# Fitting a nanobody to a charged site on a cupin protein

The site on this cupin domain-containing protein from Lactobacillales mixes acidic side chains, lysines and exposed hydrophobic groups across strands and loops. A binder has to cover the nonpolar surface while finding partners for the polar groups it takes out of water.

Target sequence: MAFDFSDRGKKPVVENIVDWTKANENFRTTVWTGEKLQMTLMTIEPDDEMGLEVHKGIDQLYVIVSGNGTCQVGPAKDNFEVETEISEFSAVFVPANMWHNIINKGSEPLKMYTLYSDTDHLPGTVHKTREEAENDPNEQH

Starting nanobody: QVQLVESGGGLVQAEGSLRLSCLVSGDDVILGGIGWYRQAPGKQREFVARIFSDGSISYADSVRGRFTISKDNSKKTLYLQMGSLQPEDTAVYYCRLNFMRLYWGQGTQVTVSS

Numbering runs sequentially along each chain, without an antibody scheme. Nothing here is measured: the structures are predictions, and every statement about binding is inferred from them. Each trial is compared with the template, the best design up to that point.

## Trial 1: S53→T

The binder's S53, in CDR2, hydrogen-bonds to target E49 and N101. With threonine, predicted binding is improved, and this design becomes the template. T53 keeps the N101 bond, exchanges E49 for Q72 and rests against target L52. The added methyl probably supplies nonpolar contact while the hydroxyl stays engaged.

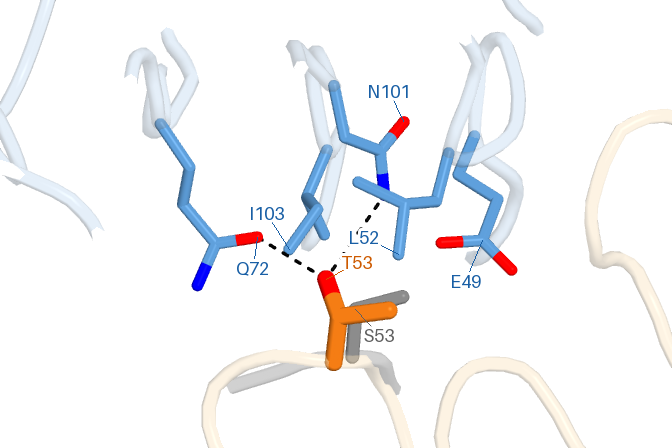
S53→T near target E49, L52, Q72 and N101, with the old side chain gray, the new one orange and target residues blue. Dashes in these pictures mark polar contacts in a single prediction; some don't hold up in repeat predictions, and the text doesn't count them.

## Trial 2: V29→I and S58→N

In CDR1, V29 grazes target K77; in CDR2, S58 hydrogen-bonds to target D47. The pair ranks higher, and both replacements enter the template. I29 remains peripheral, while N58 holds D47 and also reaches the target's K105 backbone. Binder F47 now meets D47, and binder R50 gains a salt bridge to target D48. The longer amide plausibly helps, though neither replacement is tested alone.

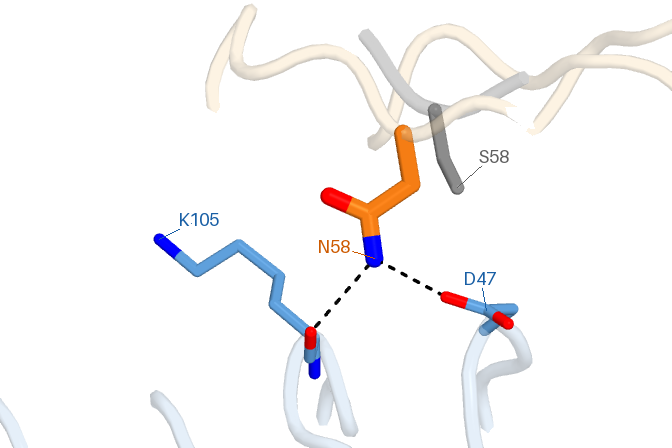
S58→N beside target D47 and K105.

## Trial 3: R96→E and Y103→N

Within CDR3, R96 forms a salt bridge with target D48 but lies near the like-charged target R130; Y103 has no consistent contact. Predicted binding is greatly reduced, and the template stands. The complex cannot be modelled reliably. Facing D48 with another acid is a likely cause, although losing the tyrosine could also matter.

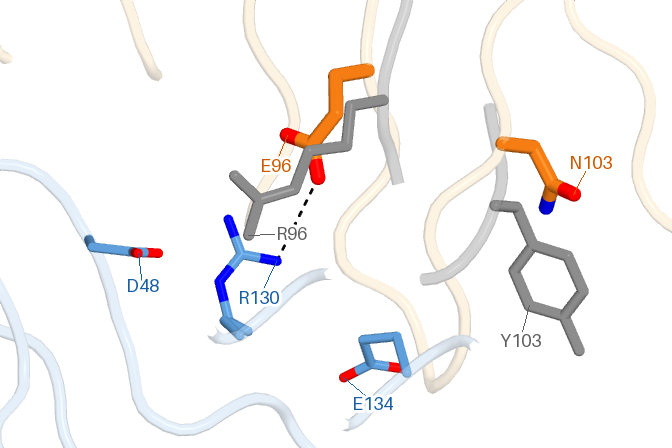
R96→E and Y103→N with target D48, R130 and E134.

## Trial 4: G33→Y and R50→F

G33 in CDR1 only brushes target E49. R50 in CDR2 bonds to the target's D47 backbone and pairs with D48 and E49. This variant ranks far lower, with no dependable binding geometry. Phenylalanine cannot compensate those acids, and tyrosine may crowd the space beside them; either could be responsible.

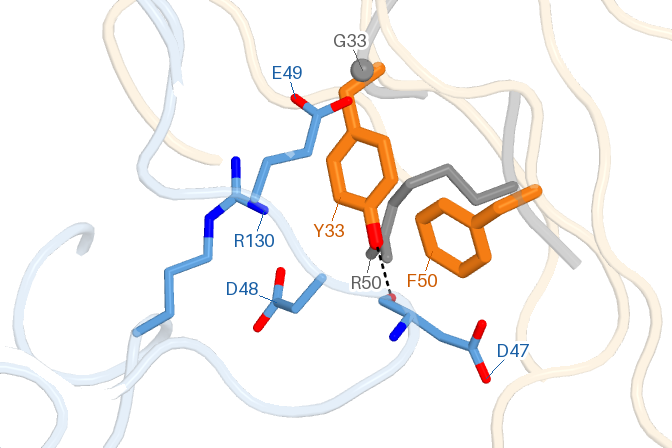
G33→Y and R50→F around target D47, D48 and E49.

## Trial 5: I30→S and L102→I

I30 in CDR1 leans on target K77, and L102 in CDR3 lies against target R130 and E134. Together the replacements sharply reduce predicted binding. S30 still touches K77, but I102 retains only E134, and the binder's F47–D47 and N58–K105 contacts disappear. Poorer packing at either position could shift the whole nanobody.

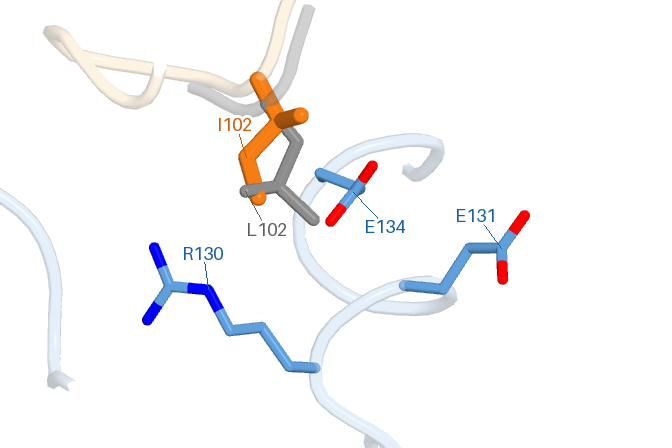
L102→I beside target R130, E131 and E134.

## Trial 6: I30→V and T53→S

Here I30, against target K77, changes along with T53, which contacts target L52, Q72 and N101. The design ranks much lower. V30 keeps K77, while S53 leaves L52 and Q72 and bonds to E49 and N101. Each replacement removes just a methyl group, suggesting a close fit at one or both positions.

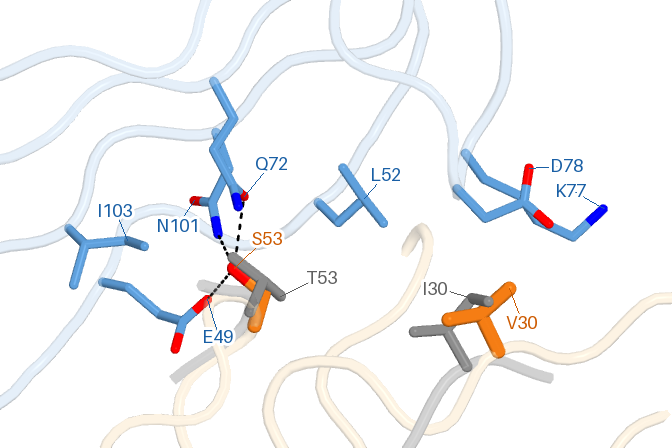
I30→V and T53→S with target E49, L52, Q72, K77 and N101.

## Trial 7: D28→E and D54→Y

D28 in CDR1 forms a salt bridge with target K77. D54 in CDR2 pairs with target K105 and touches I103, though it sits near the target's acidic E83. Predicted binding is strongly reduced, and the nanobody's placement becomes uncertain. Tyrosine would relieve repulsion from E83 but sacrifice the K105 pairing and add bulk; the longer E28 may also contribute.

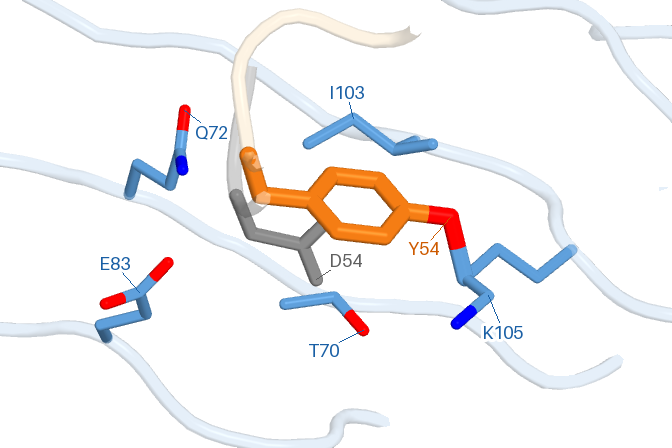
D54→Y among target E83, I103 and K105.

## Trial 8: I30→D

This replacement puts an acid where the binder's I30 touches target K77. It ranks lower. D30 makes no lasting contact, and the neighboring D28 loses its salt bridge to K77. A nearby lysine does not guarantee an ion pair; its hydrocarbon stem may be what position 30 uses.

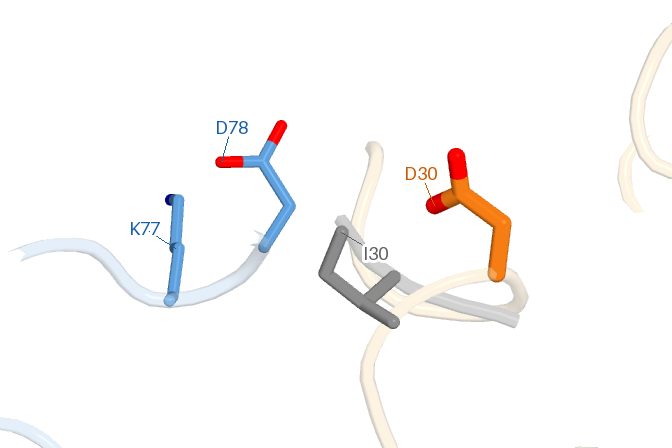
I30→D near target K77 and D78.

## Trial 9: F52→L

The ring of F52, in CDR2, spans target D47, D48, E49, I103 and K105. With leucine, predicted binding is reduced. The smaller side chain keeps the acidic stretch but loses I103 and K105, and binder T53 slips off target L52. Leucine appears too short to cover both sides.

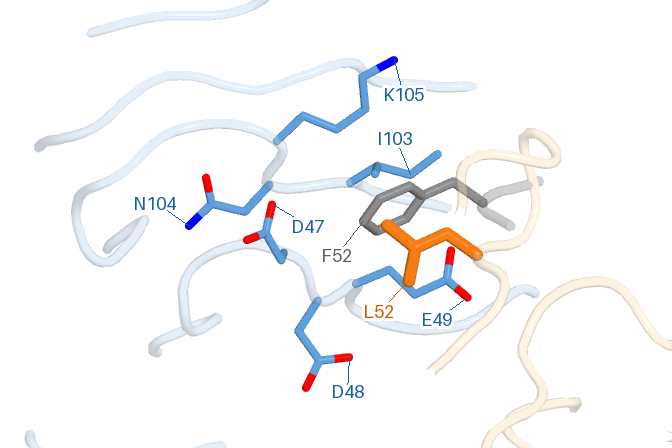
F52→L amid target D47, D48, E49, I103 and K105.

## Trial 10: T53→S

Only the binder's T53 changes, at its contact with target L52, Q72 and N101. The variant ranks far below the template. Serine again bonds to E49 and N101, while binder R50 loses its D48 salt bridge and binder F52 loses E49. The methyl seems to help seat CDR2 as a whole, and its removal could suffice to explain trial 6.

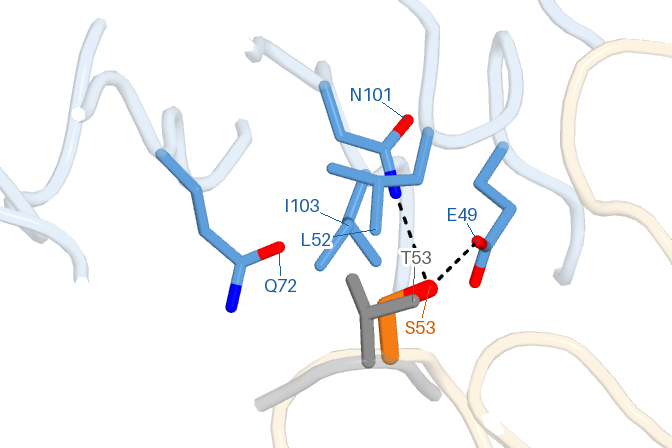
T53→S beside target E49, L52, Q72 and N101.

## Trial 11: G33→L and R101→Q

The binder's G33 lies at the edge of target E49, while R101 in CDR3 forms a salt bridge with target E134. Predicted binding is heavily reduced, and no trustworthy complex emerges. As in trial 4, a large side chain at 33 may not fit, but the accompanying loss of charge prevents a firm assignment.

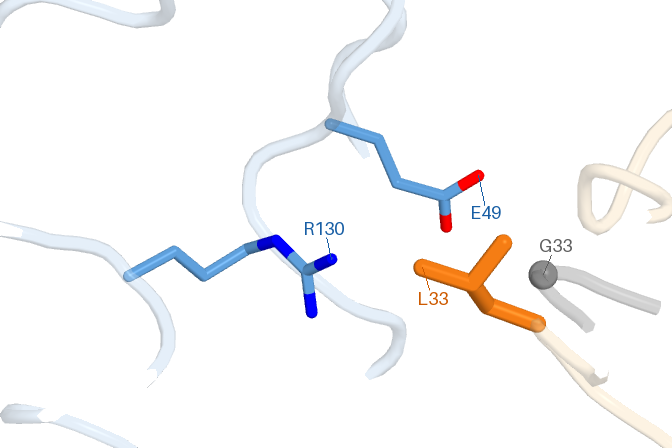
G33→L near target E49 and R130.

## Trial 12: I30→A

Alanine trims the binder's I30, the side chain resting on target K77. This design ranks much lower, although A30 still touches K77. Isoleucine's bulk may support the shape of CDR1, but the contacts do not explain why alanine costs more than aspartate.

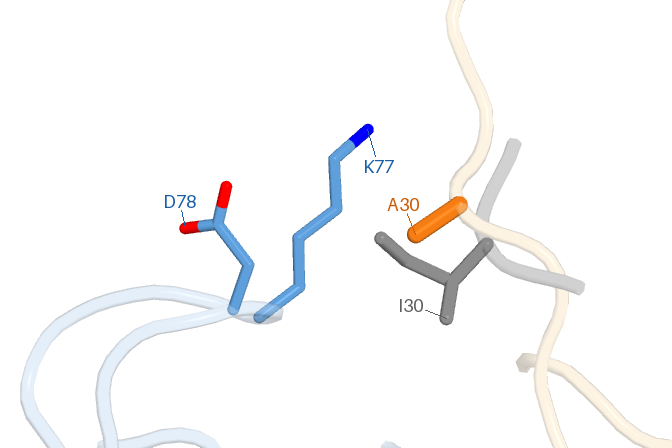
I30→A next to target K77 and D78.

## Trial 13: F52→Y

A hydroxyl is added to the binder's F52, between the target's D47–E49 stretch and I103 and K105. The result is reduced predicted binding. Y52 keeps I103 and K105 but leaves the acidic stretch, the reverse of leucine, and binder N58 loses its K105 bond. The hydroxyl probably displaces the ring.

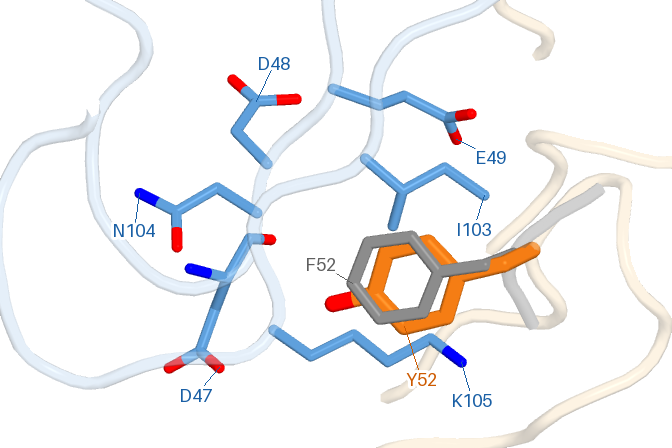
F52→Y amid target D47, D48, E49, I103 and K105.

## Trial 14: M100→G

M100 in CDR3 makes a main-chain hydrogen bond with target L52 and lays its side chain against target E53, V54 and W99. Glycine ranks lower. The main-chain bond survives, but the side-chain contacts vanish, suggesting that covering this largely hydrophobic patch matters in its own right.

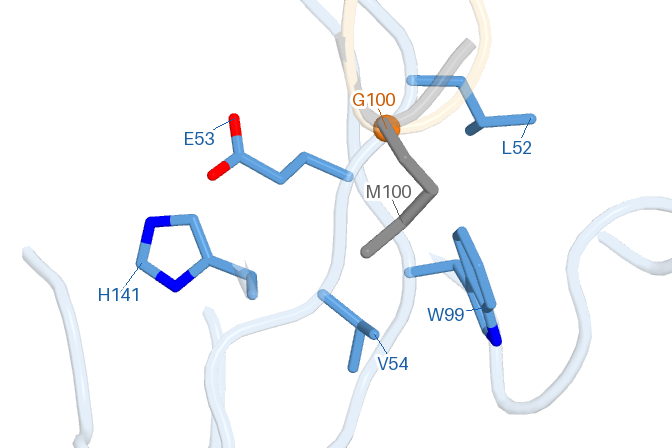
M100→G by target L52, E53, V54 and W99.

## Trial 15: N98→Q

N98 in CDR3 hydrogen-bonds to the backbone of target E49. On lengthening it to glutamine, predicted binding is reduced. Q98 keeps that bond, adds one to target D48 and lies against E49, while binder T53 loses target L52. The extra length may disturb CDR2, but the contacts give no clear explanation.

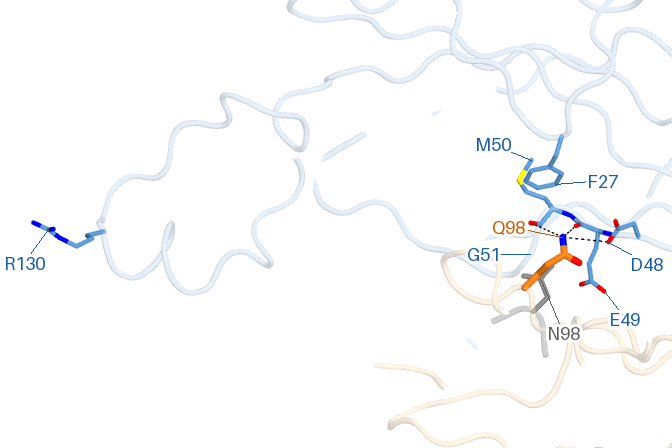
N98→Q near target D48, E49 and R130.

## Trial 16: R101→G and L102→R

In CDR3, R101 pairs with target E134, and L102 touches target R130 and E134. Predicted binding is improved, and both replacements join the template. G101 has no persistent contact, but R102 reaches target F27, forms a salt bridge with D48 and bonds to the E49 backbone. Binder T53 also regains E49, and binder N98 bonds to D48. Moving positive charge toward the acidic stretch probably helps, perhaps eased by glycine's flexibility, though the two effects cannot be separated.

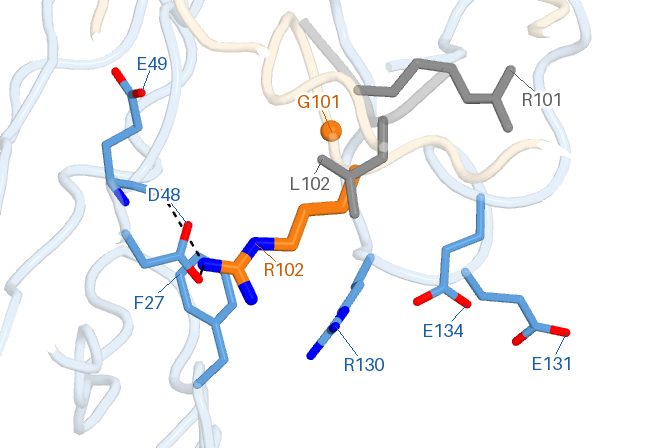
R101→G and L102→R with target F27, D48, E49, R130 and E134.

## The resulting design

The best design overall carries V29→I, S53→T, S58→N, R101→G and L102→R. It ranks far higher than the start, and its interface is predicted with confidence.

Final nanobody: QVQLVESGGGLVQAEGSLRLSCLVSGDDIILGGIGWYRQAPGKQREFVARIFTDGSINYADSVRGRFTISKDNSKKTLYLQMGSLQPEDTAVYYCRLNFMGRYWGQGTQVTVSS

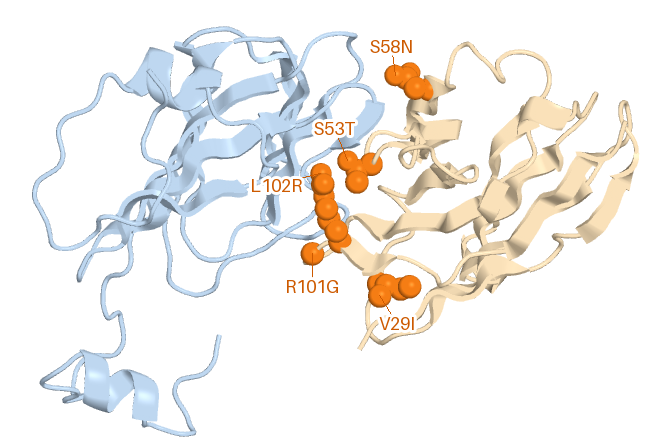
The final complex, with the target pale blue, the binder pale orange and side chains that differ from the start as orange spheres.

## What this target wants

The predictions favor surrounding the target's D47–E49 stretch with positive charges and hydrogen-bond donors: arginines at binder positions 50, 96 and 102, and asparagines at 58 and 98. The salt bridge to target E134 appears dispensable when R102 is present.

Nonpolar contacts need the appropriate shape. The favored binder residues are F52 reaching from the acidic stretch to target I103 and K105, T53 against target L52, M100 over target V54 and W99, and I30 on target K77. Binder F99 and D54 also sit in the final interface, at target W99 and K105 respectively.

The predictions argue against shrinking binder positions 30, 53 or 100, replacing F52 with leucine or tyrosine, and lengthening N98. With less certainty, because these changes come only in pairs, they also disfavor bulk at 33, tyrosine at 54 and removal of the arginines facing target D48.